Nanobody mutations against a phage head-tail adapter protein

A glutamate on one strand of the target sat at the center of this site, within reach of all three CDR loops of the starting nanobody. The target was a phage head-tail adapter protein from Lactobacillales, possibly just one domain of it. All structures and binding effects here were computed, and none was measured experimentally.

Target: MNITINDLNQRISFAEERTLVDEYGTPYGKEYVEFGSAWAHVSNLHGDEYYSALGLSLEKELKFTIRYRDDISEDTAITFRDNVYNITFIDNIRYRNRFMELRASLRGG

Starting nanobody: QVQLVESGGGLVQAGGSLRLSCAASRSDYRFSSMGWYRQAPGKQRELVADIFSTGSTFYADSVKGRFTIARDNAKNTAYLQMNSLKPEDTAVYYCNAKQIRGTVERLWGQGTQVTVSS

A model of the two together, with the target as the first chain:
């Protein structure tokens, strides 16, 4: 199935991890700092369209399809529906730089 | 312990302008993003605009070209300039700020009514 702009109907954001340090330079935690967002098509890894009328995502692994951009790496985090996902695979070959697929797993903590 | 305080709403005729402000009660808090959502009666809350700490912005299609979001990091305050207002912009506007640690954590303002008469 070819993806069109109209299929990109879910909002996600992209963030990078930042280590929190105290006044002495000692790490005490982590946070994510958002740098952008995109419309995405969201599906499970089987390709079924994500149906989240309940406002909850129960899937541990999702596929996000977005318009191509060159600032996404495997170190980039995705936020979707108040959850954070770690990118596990990036595939942009199929769409010849029109779209890219981001496979991601729910952050376990 | 941090609160978002909204101001700037009100009644305006179509074609007019309003400027919303959203100030965090503490300037030492760091937010990943700040923005506005709106909710009209009988409808779901929808995102209007976001601004990220990096300066990047996002606008809903319905407000592009008419609304401008800006952020003053020193005052920990976000502003929404709303120009060329239409009756369809009538809603309660809620400020939102996000921090992301383990999950997305949101702070919400109390909401401010914007009413656009024809």
């Amino acid at each position: 199935m070819n993806i069109t702009i109209n299929d990109l109907n879910q909002r996600i954001s992209f963030a990078e991890e930042r280590t929190l340090v105290d006044e002495y330079g000692t790490p005490y935690g982590k946070e994510y700092v958002e740098f952008g967002s995109a419309w995405a098509h969201v599906s499970n890894l089987h390709g079924d369209e994500y149906y989240s009328a309940l406002g909850l995502s129960l899937e541990k692994e999702l596929k996000f399809t977005i318009r191509y951009r060159d600032d996404i790496s495997e170190d980039t985090a995705i936020t979707f529906r108040d959850n954070v996902y770690n990118i596990t695979f990036i595939d942009n070959i199929r769409y010849r730089n029109r779209f890219m697929e981001l496979r991601a797993s729910l952050r376990g903590g | 312990q941090v609160q978002l305080v909204e101001s700037g709403g009100g009644l305006v005729q179509a074609g007019g302008s309003l400027r919303l402000s959203c100030a965090a009660s503490r300037s030492d808090y760091r937010f990943s993003s700040m923005g506005w959502y709106r909710q009209a009666p009988g409808k779901q809350r929808e995102l209007v605009a976001d601004i990220f700490s990096t300066g990047s912005t996002f606008y809903a299609d319905s407000v592009k070209g008419r609304f401008t979001i800006a952020r003053d990091n020193a005052k920990n305050t976000a502003y929404l300039q709303m120009n060329s207002l239409k009756p369809e912009d009538t809603a309660v506007y809620y400020c939102n700020a996000k921090q992301i640690r383990g999950t997305v954590e949101r702070l919400w303002g109390q909401g401010t009514q914007v009413t656009v008469s024809s």

Numbering runs sequentially along each chain, without an antibody scheme. That glutamate, target Glu34, was contacted by binder Ser32 and Ser33 in CDR1, Phe52 in CDR2, and Lys98 and Ile100 in CDR3. A script chose the mutations, all in the binder, and each step was built on and compared with the running best.

Step 1. T54Y+V104A changed two loops. Binder Thr54 in CDR2 had rested against target Phe35, while Val104 in CDR3 had touched target Thr79 and Asp82 and made a backbone hydrogen bond with the latter. The pair ranked far worse. No reliable binding pose emerged, so neither the added bulk at 54 nor the lost bulk at 104 could be singled out.

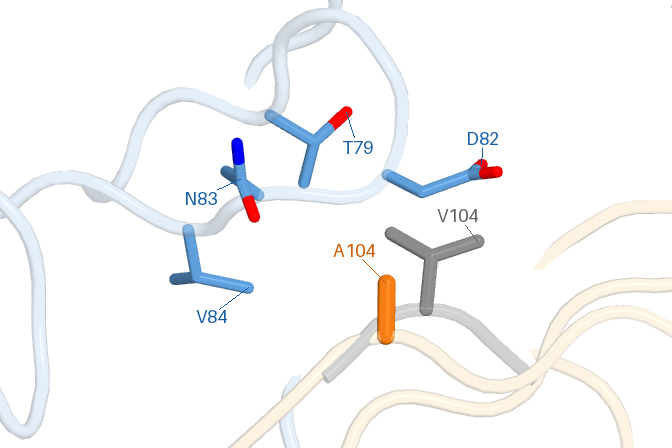
V104A near target Thr79, Asp82, Asn83 and Val84, with the old side chain gray, the new one orange and target residues blue. The close-ups each come from a single predicted structure, whose polar contacts are dashed; the text goes by what most predictions agree on, which may be fewer bonds.

Step 2. S33T added a methyl group to a CDR1 serine that hydrogen-bonded to target Glu34. It was computed to be favorable and became the running best. Thr33 kept the bond and binder Lys98 settled against Glu34, although binder Ser32 lost its side-chain contacts there and Val104 lost its backbone bond. The branched threonine may have held the hydroxyl more firmly in place.

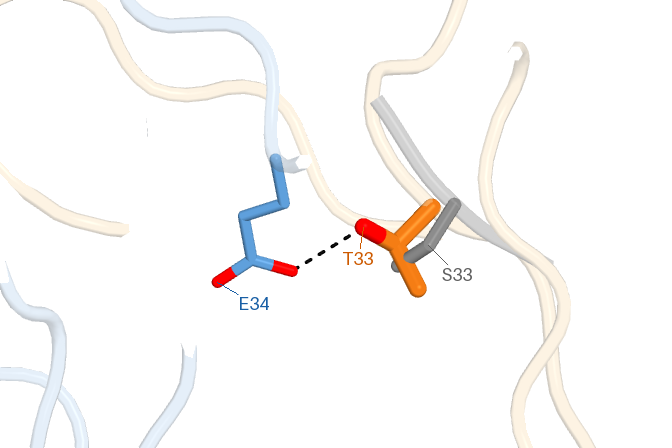
S33T beside target Glu34.

Step 3. S32N+S56R replaced CDR1 Ser32, which hydrogen-bonded to the backbone of target Glu34, and CDR2 Ser56, which only grazed target Phe35. Predicted affinity was much lower. The model could not place this variant with confidence. Either larger side chain might have crowded the strand, but they were not tested separately.

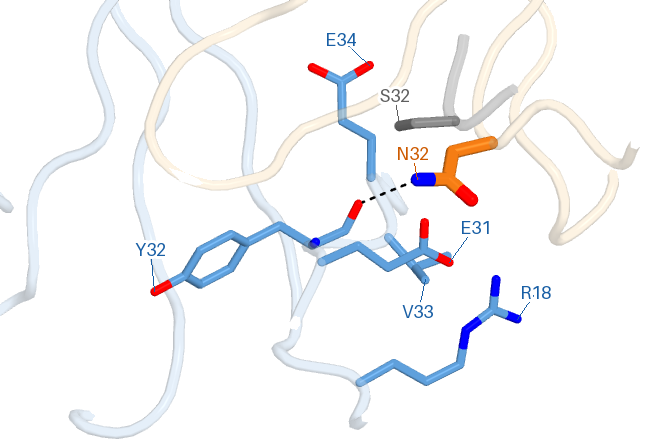
S32N with target Arg18, Glu31, Tyr32, Val33 and Glu34.

Step 4. I100F+V104I enlarged two hydrophobic residues in CDR3. Binder Ile100 had lain against target Tyr32 and Glu34, with a backbone hydrogen bond to Tyr32, and Val104 had touched target Asp82. The variant underperformed badly in silico. Yet Phe100 kept the old contacts and added target Ala15, Thr79 and Val84, while Ile104 also reached Thr79 and Val84. Binder Arg101 lost target Leu20, hinting that the loop had shifted to accommodate the bulk.

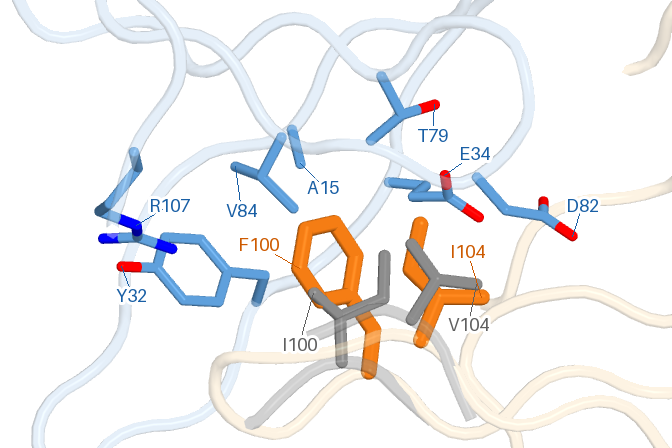
I100F+V104I among target Ala15, Tyr32, Glu34, Thr79, Asp82 and Val84.

Step 5. R106K swapped one cation for another in CDR3, where Arg106 leaned on target Asp82 and formed a salt bridge with it. The ranking hardly moved, and the arginine stayed. Lys106 preserved the salt bridge, binder Val104 regained its backbone bond, and Lys98 lost some close contact with target Glu34. Either positive side chain apparently suited this aspartate.

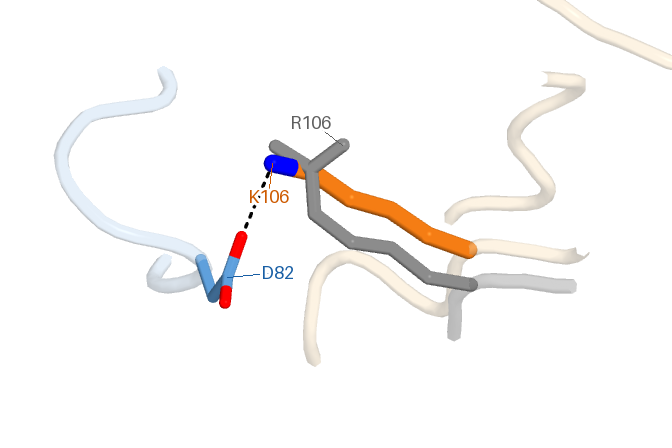
R106K next to target Asp82.

Step 6. I100F was tried alone, again replacing the isoleucine that sat on target Tyr32 and Glu34. It was predicted to destabilize the complex strongly, so this mutation sufficed for a large loss without V104I. The ring again reached target Ala15, Thr79 and Val84, but neighboring binder Arg101 stopped lying against target Leu20 and Glu31. The extra contacts probably came at the expense of the loop's fit.

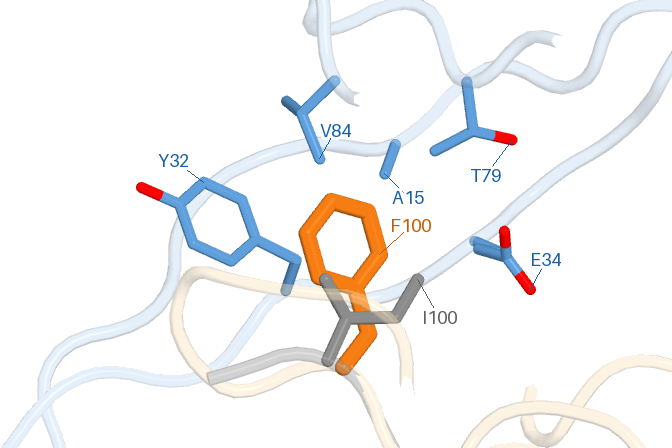
I100F with target Ala15, Tyr32, Glu34, Thr79 and Val84.

Step 7. S56G removed the CDR2 side chain that brushed target Phe35. The change was computed to be neutral and was not kept. Gly56 made no lasting contact with the target, suggesting that the serine had contributed little.

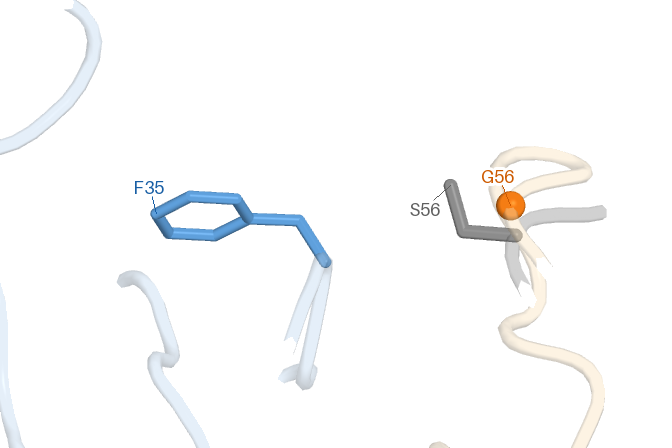
S56G near target Phe35.

Step 8. Y29F+S56N altered CDR1 Tyr29, which had no consistent target contact, and the same lightly engaged Ser56. This pair ranked better, and both mutations were carried forward. Phe29 remained out of contact, whereas Asn56 hydrogen-bonded to the backbone of target Phe35. Binder Lys98 and Ile100 both gained contact with target Thr79, though Ser32 lost its bond to the Glu34 backbone and Phe58 left target Ser37. An amide suits exposed strand backbone, making Asn56 a plausible contributor, but its effect was not separated from that of Y29F.

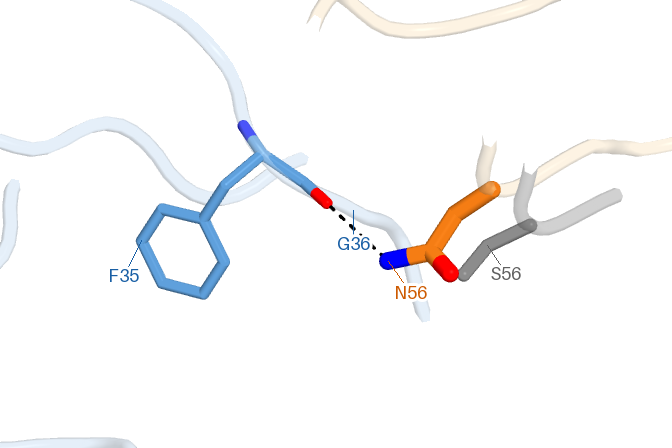
S56N beside target Phe35 and Gly36.

Step 9. N56H put an imidazole in place of the amide bonded to the backbone of target Phe35. Predicted affinity was essentially unchanged, so Asn56 remained. His56 made the same hydrogen bond, consistent with either compact polar group serving here.

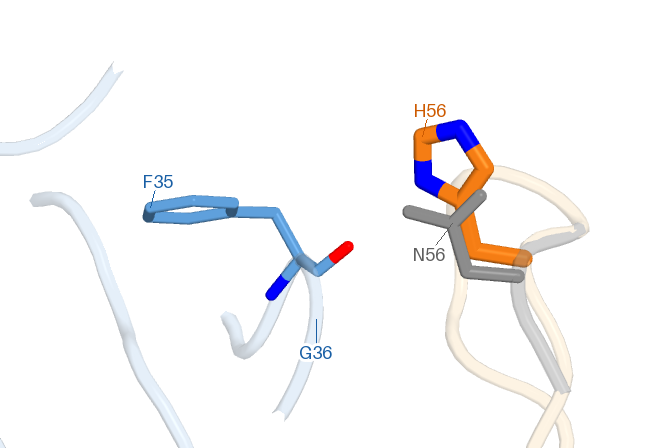
N56H beside target Phe35 and Gly36.

Step 10. D50S removed the charge from CDR2 Asp50, which formed a salt bridge with target Arg11 in the running best. The result was computed to be highly unfavorable. No dependable pose was found. A short neutral hydroxyl could not replace the carboxylate's charge, and the ion pair had probably helped anchor this end of the interface.

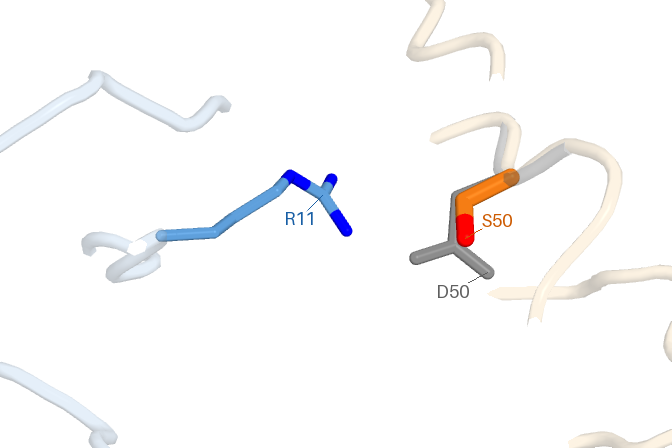
D50S near target Arg11, with the variant laid onto the earlier design's pose.

Step 11. I100R introduced a charge where CDR3 Ile100 nestled against target Tyr32, Glu34 and Thr79. It ranked far below the running best. The binding geometry became uncertain, despite the nearby glutamate as a potential partner. Together with I100F, this suggested a space suited to a medium-sized aliphatic residue, with little room for a ring or a long cation.

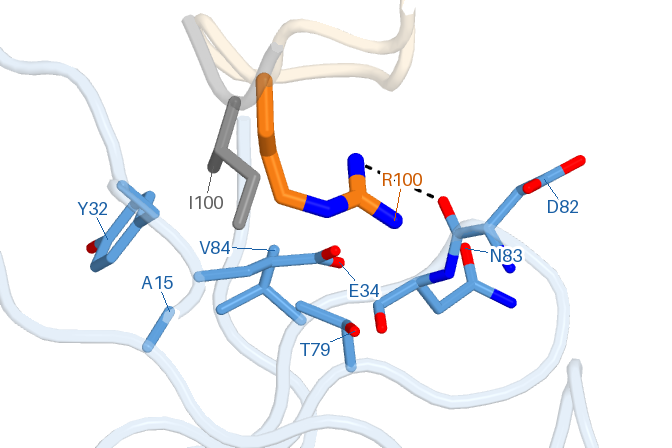
I100R among target Ala15, Tyr32, Glu34, Thr79, Asp82 and Val84.

Step 12. F52I+T54L changed CDR2 Phe52, which spanned target Glu34, Phe35 and Gly36, and Thr54, which touched Phe35. The pair underperformed in silico. Ile52 no longer reached Gly36, Leu54 only skimmed Phe35, and binder Asn56 lost its hydrogen bond, although Ile100 recovered its backbone bond with target Tyr32. A flat ring may have covered the strand near the glycine better, but either mutation could have caused the loss.

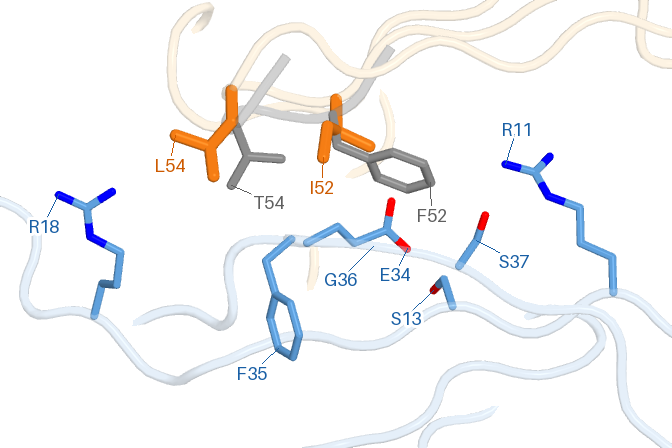
F52I+T54L along target Glu34, Phe35, Gly36 and Ser37.

Step 13. T54F placed an aromatic ring where binder Thr54 met target Phe35. It ranked about level with the running best and was dropped. Phe54 lay against target Arg18 instead, apparently trading one contact for another. Bulk at 54 was therefore tolerable here, which argued against blaming size alone for step 1.

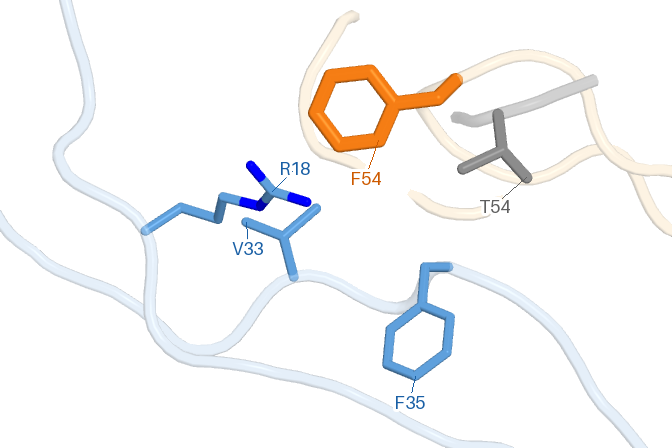
T54F with target Arg18, Val33 and Phe35.

Step 14. N56M replaced the binder's hydrogen-bonding partner for the target Phe35 backbone with a long nonpolar side chain. Predicted affinity fell sharply. The nanobody moved to a different pose, with Met56 against target Thr79 and Phe80. Binder Lys98 and Ile100 lost Thr79, and Lys98 no longer lay against target Glu34. Methionine may have favored a competing hydrophobic patch at the cost of the CDR3 contacts.

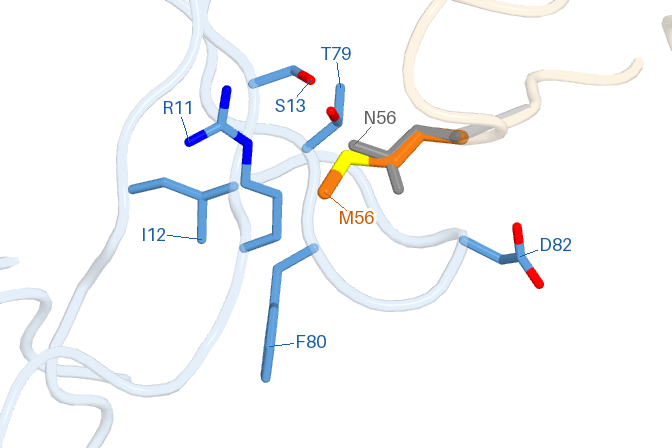
N56M near target Thr79, Phe80 and Asp82, with the old binder laid onto the new pose.

Step 15. N56Q+F58W lengthened the amide bonded to target Phe35 and enlarged CDR2 Phe58, which rested on target Arg11 and Trp39. The pair performed much like the running best in silico and was not adopted. Trp58 kept both partners, while Gln56 lost the hydrogen bond and only lightly touched target Phe35 and Gly36. Either that bond was dispensable or the larger ring compensated for it.

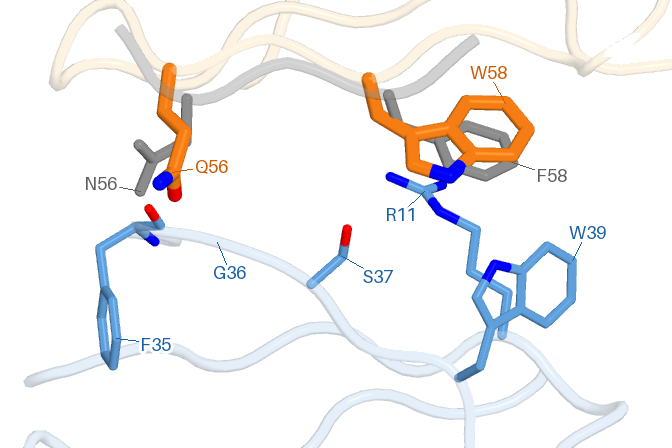
N56Q+F58W with target Arg11, Phe35, Gly36, Ser37 and Trp39.

Step 16. D50P substituted proline for the binder aspartate paired with target Arg11. It was predicted to be strongly destabilizing to the complex. As with serine, the model found no convincing placement. Proline may also have strained the backbone, but the lost negative charge was common to both variants.

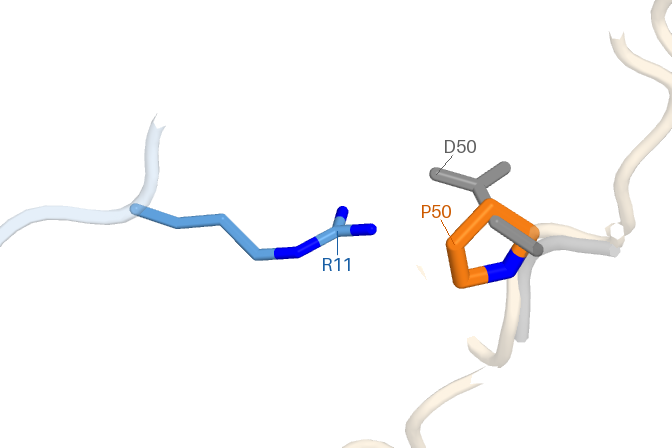
D50P near target Arg11, with the variant laid onto the earlier design's pose.

Step 17. F31L+S53Y changed CDR1 Phe31, which contacted target Leu20 and Val33, and CDR2 Ser53, which sat at the fringe of target Arg18, Val33 and Glu34. The computed effect was negligible, and neither was retained. Leu31 lost Leu20, while Tyr53 hydrogen-bonded to target Glu16 and Arg18 and lay across Arg18, Val33, Glu34 and Phe35. A gain and a loss may have canceled, though the contacts alone could not establish that.

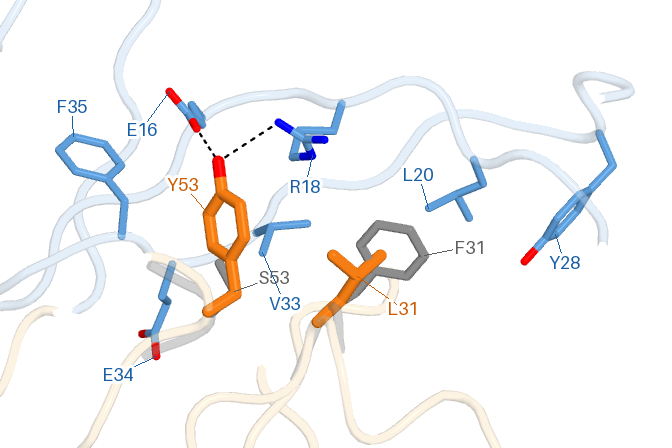
F31L+S53Y with target Glu16, Arg18, Leu20, Val33, Glu34 and Phe35.

Step 18. R101F replaced the CDR3 arginine that lay along target Glu31 and formed a salt bridge with it. It ranked neither better nor worse, so Arg101 stayed. Phe101 covered target Leu20 and Glu31, binder Phe31 reached target Arg18, and Ile100 exchanged its target Thr79 contact for the backbone bond with Tyr32. Nonpolar contact seemed able to stand in for this salt bridge.

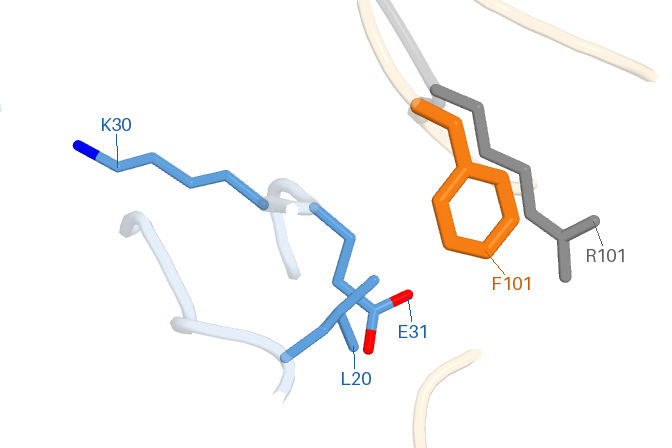
R101F near target Leu20, Lys30 and Glu31.

Step 19. T54S removed a methyl group from the CDR2 threonine touching target Phe35. It outperformed the running best in silico and was kept. Ser54 stayed against Phe35 and added a hydrogen bond to its backbone. The unbranched side chain probably let the hydroxyl turn toward the strand, an interaction that threonine, leucine and phenylalanine had not made.

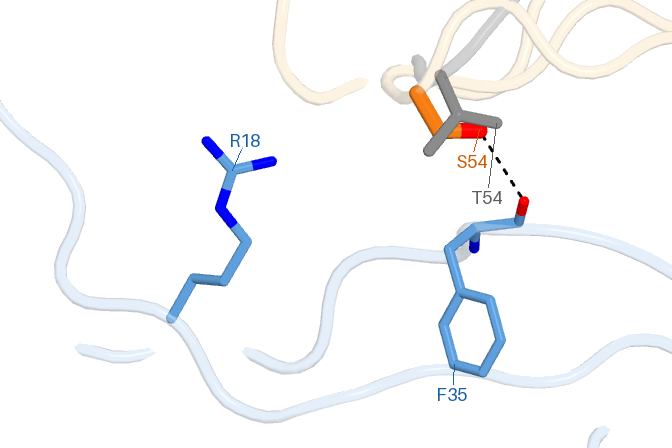
T54S beside target Arg18 and Phe35.

The overall best design carried Y29F+S33T+T54S+S56N. It ranked far better than the starting nanobody, and its interface was predicted with confidence.

Final nanobody: QVQLVESGGGLVQAGGSLRLSCAASRSDFRFSTMGWYRQAPGKQRELVADIFSSGNTFYADSVKGRFTIARDNAKNTAYLQMNSLKPEDTAVYYCNAKQIRGTVERLWGQGTQVTVSS

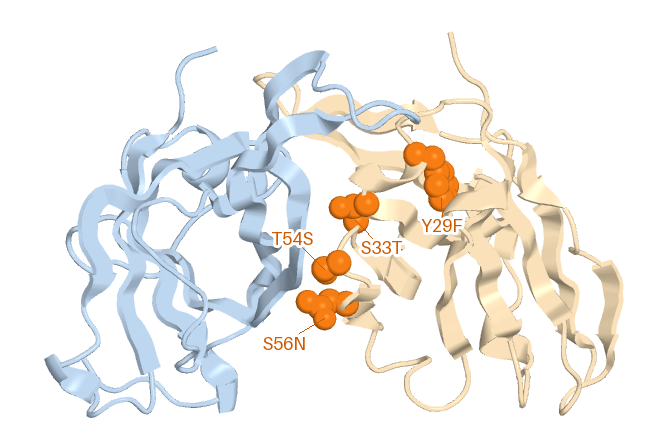
The final complex, with the target pale blue, the binder pale orange and side chains that differ from the start as orange spheres.

For this target, the predictions favored small polar groups along the central strand: binder Thr33 toward target Glu34, and Ser54 with Asn56 (or histidine) toward the Phe35 backbone. Binder Phe52 covered that strand, and Lys98 paired with Glu34. At one end, target Arg11 called for a negative charge at binder position 50, with an aromatic residue at 58 over Arg11 and Trp39. Elsewhere, the models favored isoleucine at binder position 100 against target Tyr32 and Thr79, accepted either arginine or lysine at 106 opposite target Asp82, and allowed arginine or phenylalanine at 101 beside target Glu31. They argued against removing Asp50, putting phenylalanine or arginine at 100, or placing methionine at 56. Larger side chains often reached more of the target without raising predicted affinity, while the gains came from conservative changes.